Interviewer: How does a binder grip a helical surface where glycines leave backbone exposed among greasy and charged side chains? That is the problem posed by this DUF4351 domain-containing protein from Beggiatoa.

The target: MLAERVAIWYEEGVQKGMQAGMQAGMQEGLLKGIQQGREEGREQGREQGLMEGQATGIKNAMLAVLTMRFGKVSPVLQQAINDIHEITQLEDLMRQAVIIDSLTTFQQLIHSTNH

The starting minibinder: LKEEVKLAEVAIKALKQSFLEFKLREELKATGTEDDPEAEDEILERNIEKYEPVEEKMKEKMAEILADPNLTRETFIDRFLEAFLEAIDVAFAL

Co-folded model of the target and the binder:
Amino acid sequence: MLAERVAIWYEEGVQKGMQAGMQAGMQEGLLKGIQQGREEGREQGREQGLMEGQATGIKNAMLAVLTMRFGKVSPVLQQAINDIHEITQLEDLMRQAVIIDSLTTFQQLIHSTNH
Amino acid sequence: LKEEVKLAEVAIKALKQSFLEFKLREELKATGTEDDPEAEDEILERNIEKYEPVEEKMKEKMAEILADPNLTRETFIDRFLEAFLEAIDVAFAL
């Protein structure tokens, strides 16, 4: 009777201690995961913003050069340029904006690479 | 060659405008001050000052390129574009 009650009390105390330890470990892992996710999200947003800024800079310079050389750039061509997101493609097109013979040829270049 | 120099100057000006617009949008959003015209002026003034080294390096590179007695149209374009694309990378890392 008494020994049986003591065994029950001991087992309950061990089980509560194990649950508290597991909860503390899960809570710590959850906090680290949330903290790690915040840092990754903030850095990812900063890197994406820098790439978008670089792409916008190339696009605006390209449009300014094309406008100087050929006059008005059509809304269709402006949209086609704005839809390009690869920096290397924009760099190649910036070179073409300076050297290419006509706006029509420039549009054909974009169409063939962009679909 | 004269036309290519003019095109380079147009591209350089467009880059500065793009940088300033980008920084303005980014900083207004980050501070939540989209409705504050004094914040706009402060952001632009700071970033114009931050951009000065980039602008000065581009002027220096252009002067160096144009000082080459063996300069051709093709070598001007190549050297300008190399410097220009580097300036983009530097500017948007600020």

Designer: It starts by laying its first and third helices against the site. All structures and binding changes here come from computation, not experiment.

Interviewer: What does the binder replacement I88->N do?

Designer: It is predicted to bind better. In helix 3, isoleucine rests against target Q54 and I58, whereas asparagine hydrogen-bonds to the backbone of Q54. The pose shifts, and satisfying that backbone may be worth more than the greasy contact. This becomes the parent sequence.

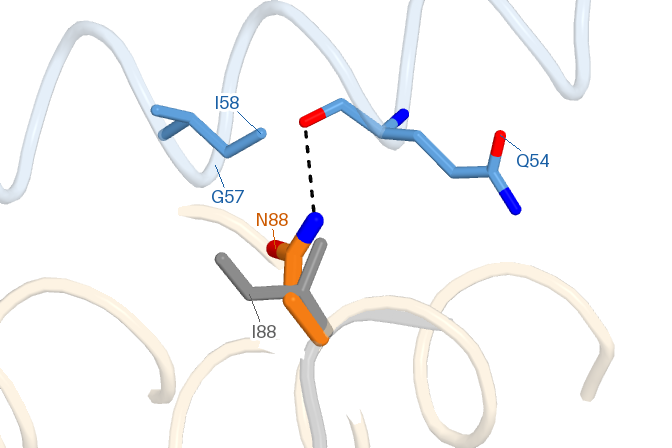
I88->N beside target Q54, G57 and I58, with the old side chain gray, the new one orange and the target blue. In every panel, a dashed line is a polar contact in that particular model; the text counts only contacts that most of the models share.

Interviewer: And L85->F, one turn away?

Designer: That is expected to enhance affinity, and it is kept. Leucine touches target I58 and E91; phenylalanine, in an adjusted pose, also reaches M94. The larger ring probably covers more nonpolar surface.

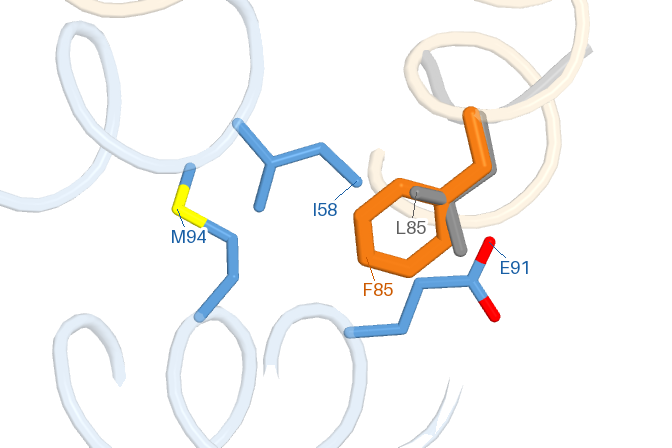
L85->F with target I58, E91 and M94.

Interviewer: What about E21->N, K29->N and L44->I together?

Designer: Predicted binding is about the same, so the parent sequence stays. Position 21 loses target G33, N29 grazes R38, and position 44 trades L30 for Y10. These peripheral exchanges may matter little.

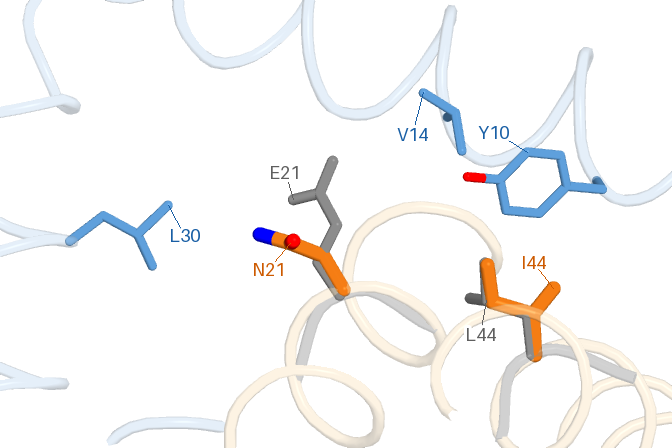
E21->N and L44->I with target Y10, V14 and L30.

Interviewer: The next step combines E21->S, F85->Q and N88->R.

Designer: It is predicted to bind far worse and is dropped. No reliable pose emerges, so the new contacts are unknown. Losing both the ring against target M94 and the asparagine bonded to Q54 is a plausible cause, though the replacements cannot be separated.

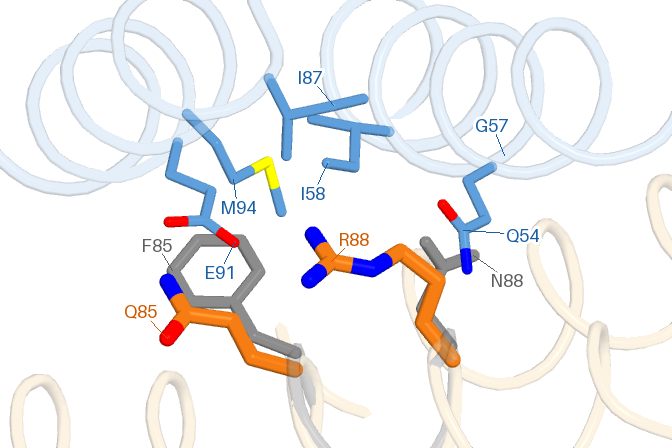
N88->R and F85->Q laid onto the earlier pose, near target Q54, I58, E91 and M94.

Interviewer: How about E4->P, K6->A and E42->A?

Designer: The trio is expected to help and joins the parent sequence. In helix 1, K6 lies against target M68, which alanine only brushes at this step. Positions 4 and 42 have no lasting target contact before or after. The pose moves, but the contacts don't explain the gain.

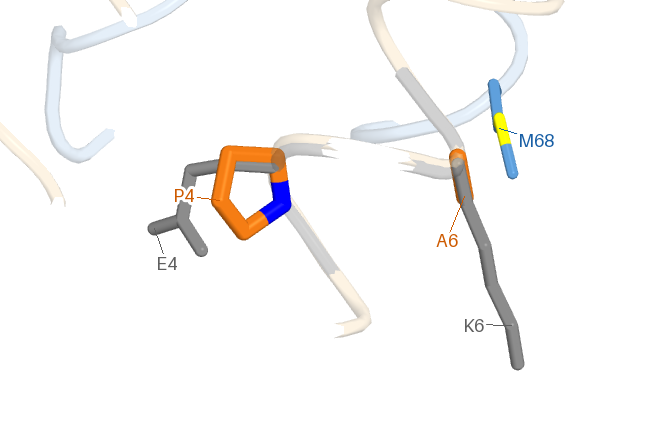
K6->A and E4->P, shown with target M68.

Interviewer: What happens with R25->Y?

Designer: Expected affinity hardly moves. Tyrosine in helix 1 reaches target L50, where arginine has no stable partner, yet this added nonpolar contact brings no clear benefit. R25 stays.

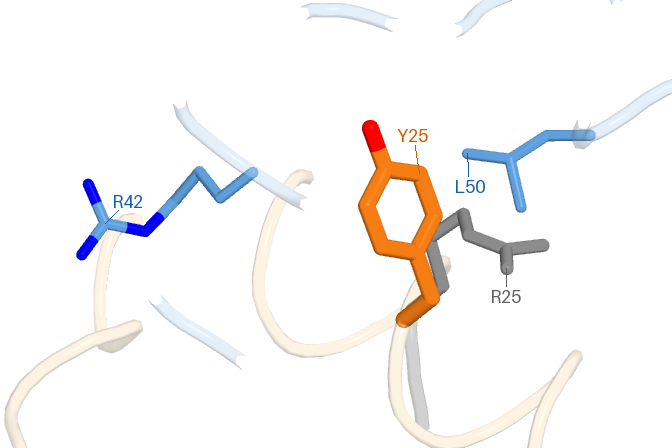
R25->Y with target R42 and L50.

Interviewer: And N47->L, K57->R and L66->K, all in helix 2?

Designer: This version is predicted to bind better and is carried forward. None of these positions holds onto the target, before or after. The pose shifts and binder F22 gains contact with target E52, so the effect may be indirect, with no single replacement earning the credit.

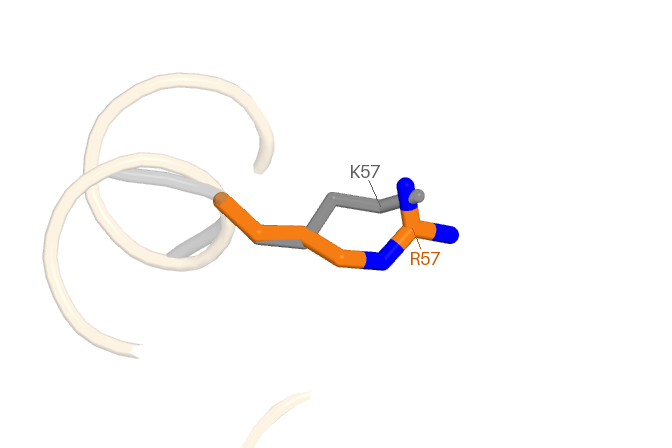
K57->R, with no target residue close enough to draw.

Interviewer: What does F92->W do in helix 3?

Designer: It is expected to reduce affinity, so F92 remains. Phenylalanine lies across target G53, Q54 and G57. Tryptophan adds a hydrogen bond to the G53 backbone but loses G57. Glycines leave a flat patch on a helix, which the smaller ring seems to fit more closely.

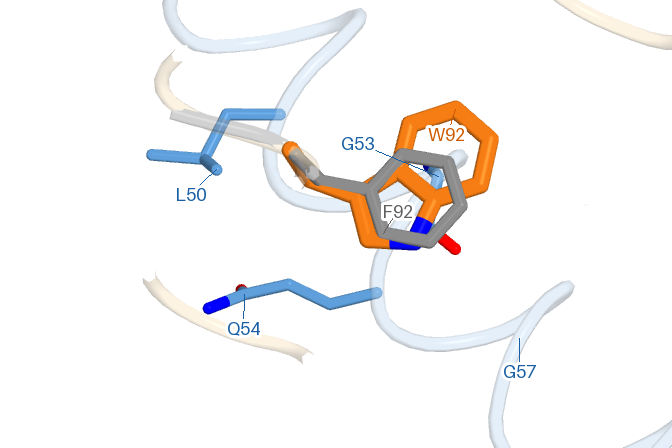
F92->W with target L50, G53, Q54 and G57.

Interviewer: And A11->V, in helix 1?

Designer: The prediction is essentially unchanged, and alanine stays. It skims target A61, V65 and M94, while valine settles against M94. As the pose adjusts, binder F84 gains I58 and M94, and N88 gains G57, but A6 loses M68 and A14 loses A61. The gains and losses may cancel.

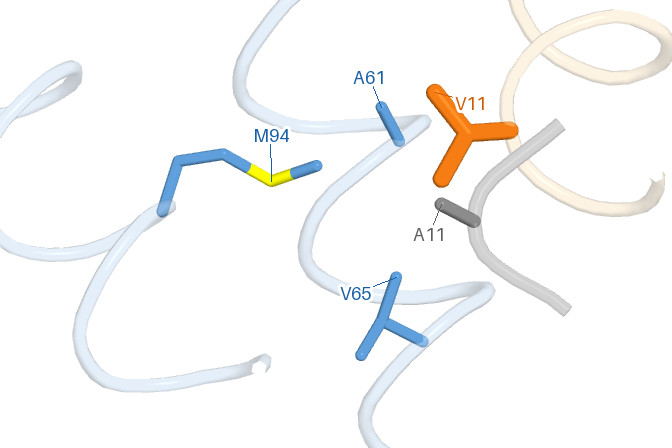
A11->V with target A61, V65 and M94.

Interviewer: Take A14->G, F22->K and L81->K.

Designer: Together they are expected to hurt badly and are discarded. The binder adopts a different pose. A14 sits against target A61, which glycine only grazes. Position 22 leaves G49, E52 and G53 for Q54 and a salt bridge with E91. Position 81 leaves M94 and R95 for V98 and R69, putting two positive charges together. The salt bridge apparently cannot repay the lost nonpolar fit.

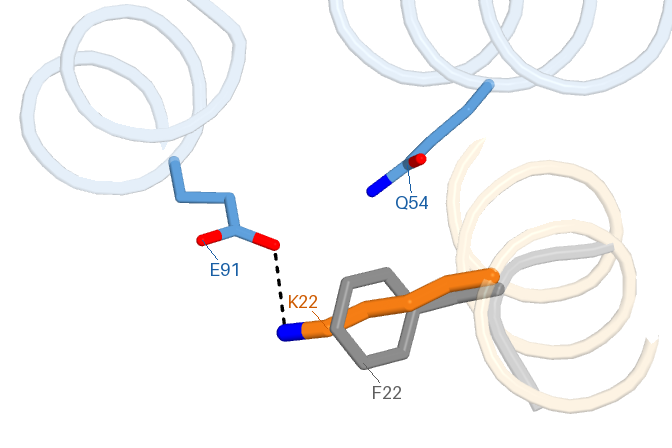
F22->K with target Q54 and E91.

Interviewer: What about T31->M, late in helix 1?

Designer: It makes no real difference to predicted binding and is left out. Threonine lightly touches target L30 and I34, and methionine finds no regular partner, suggesting those contacts contribute little.

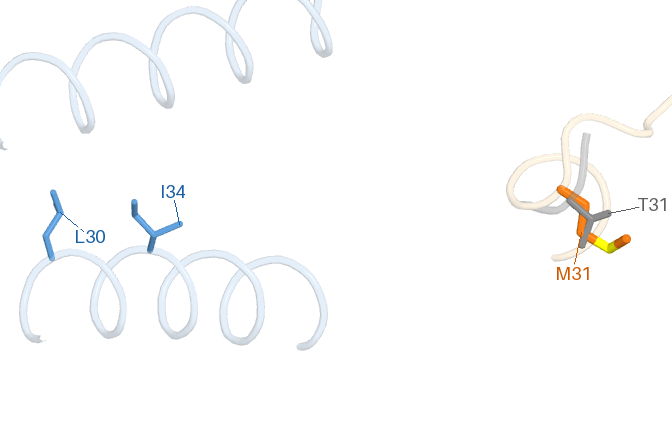
T31->M with target L30 and I34.

Interviewer: Now R25->G, F85->L and N88->I?

Designer: A large drop in affinity is predicted, so the parent sequence stands. Position 25 is free of the target either way. L85 keeps target E91 but loses M94, although binder F84 picks it up. I88 gives up the backbone hydrogen bond to lean on Q54 and I58. Undoing two earlier gains probably matters, and glycine may also loosen helix 1.

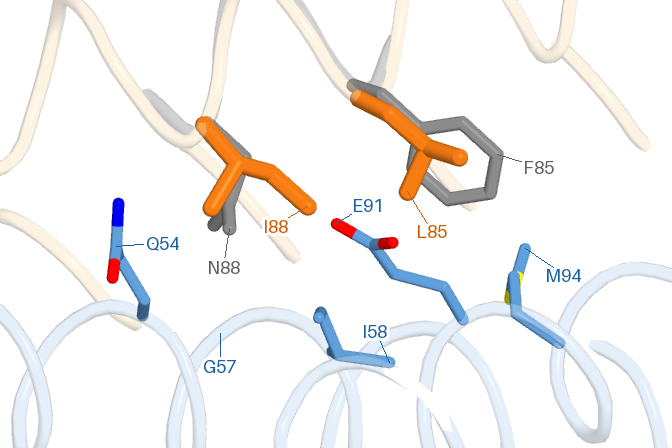
N88->I and F85->L with target Q54, G57, I58, E91 and M94.

Interviewer: And A11->K, E52->L and F85->Y on the binder?

Designer: That combination is predicted to bind much worse and is set aside. It yields no trustworthy pose. Lysine might crowd the space A11 occupies near target A61, V65 and M94, and tyrosine brings a hydroxyl to the ring beside E91 and M94. Binder E52 has no lasting contact to lose. Which replacement is responsible remains uncertain.

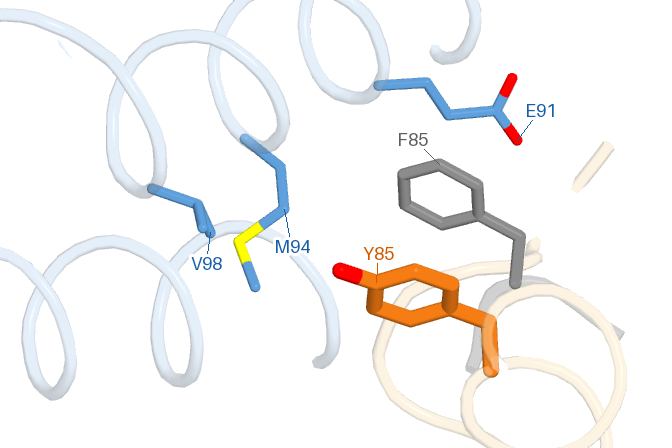
F85->Y laid onto the earlier pose, near target E91, M94 and V98.

Interviewer: How do L20->K, A39->L and E40->L fare?

Designer: They are expected neither to help nor to hurt, and are not kept. Despite a shift in pose, these positions in helices 1 and 2 have no persistent target contact before or after, so the new leucines seem to find nothing to grip.

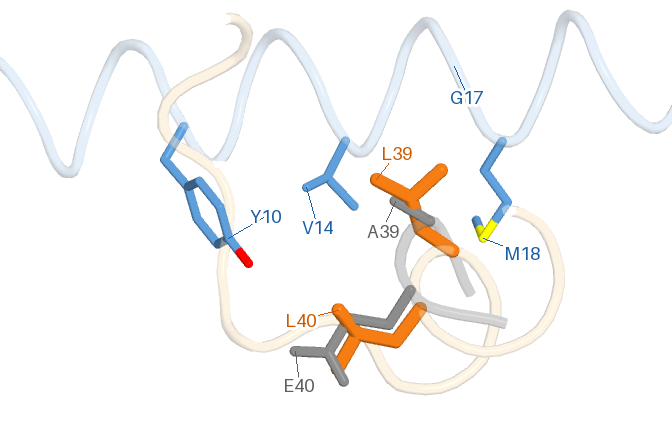
A39->L and E40->L with target Y10, V14, G17 and M18.

Interviewer: What of D41->E, in helix 2?

Designer: Predicted affinity stays level, and D41 is retained. The replacement lengthens the side chain and keeps the charge, but neither acid engages the target consistently.

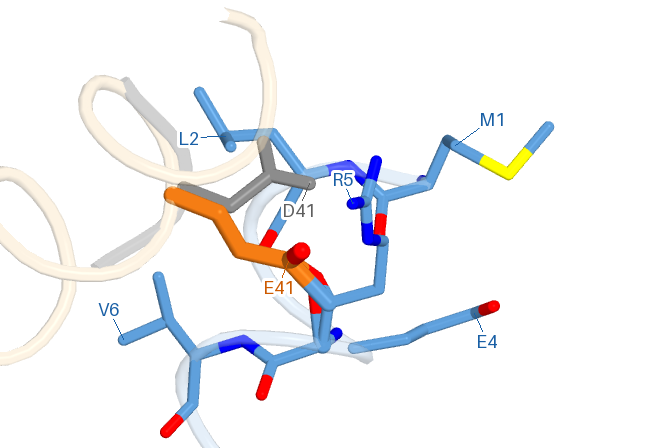
D41->E with target M1, L2, E4, R5 and V6.

Interviewer: And E26->Q, in helix 1?

Designer: Again, little change in binding is expected, so E26 stays. Glutamate just reaches target G49 and glutamine has no dependable contact, so this charge appears unimportant.

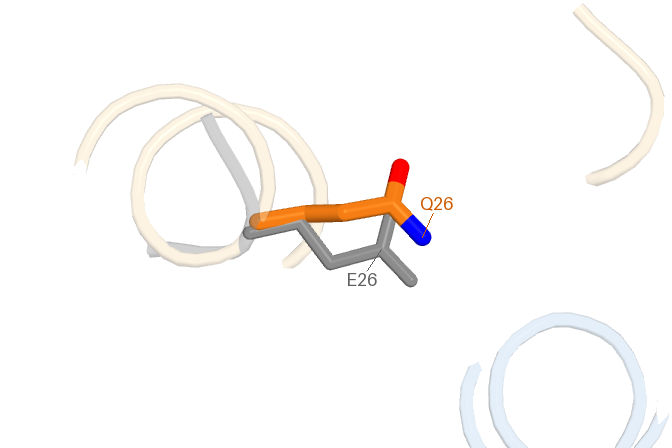
E26->Q, with no target residue near enough to draw.

Interviewer: Which design comes out best?

Designer: The one carrying I88->N, L85->F, E4->P, K6->A, E42->A, N47->L, K57->R and L66->K. It is predicted to bind far better than the start, with a confidently modelled interface.

Its sequence: LKEPVALAEVAIKALKQSFLEFKLREELKATGTEDDPEAEDAILERLIEKYEPVEERMKEKMAEIKADPNLTRETFIDRFLEAFFEANDVAFAL

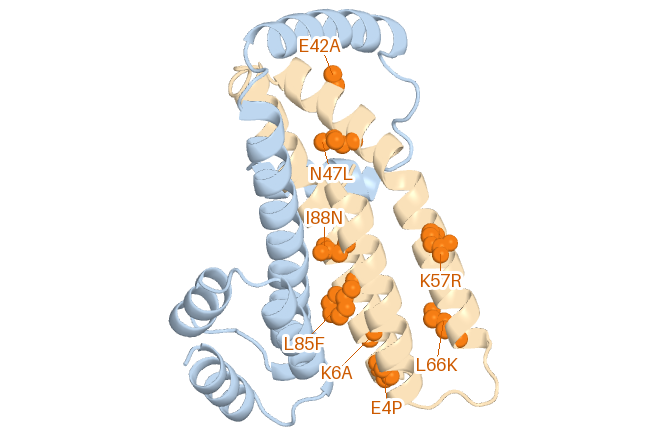
The final complex, with the target pale blue, the binder pale orange and side chains that differ from the start as orange spheres.

Interviewer: So what does this target want from a binder?

Designer: The predictions favor a mostly nonpolar face with well-placed polar groups. On binder helix 3, that means phenylalanine at 85 against target M94, asparagine at 88 for the Q54 backbone, and phenylalanine at 92 over G53 and G57. Those choices have support from single replacements.

The rest is inferred mainly from the modelled contacts. Binder I77, L81 and F84 cover target V98, I99, M94 and A61, while D78 pairs with R95. On helix 1, A6, L7 and V10 surround target M68, small A14 meets A61, S18 hydrogen-bonds to N60, and F22 covers G49 and G53. Like charges remain close between binder R73 and target R69, and between binder D89 and target E91; relieving them is untested.

The predictions argue against tryptophan at 92 and, less specifically, against combinations that put charged or polar side chains at 11, 22, 81 or 85, or remove N88.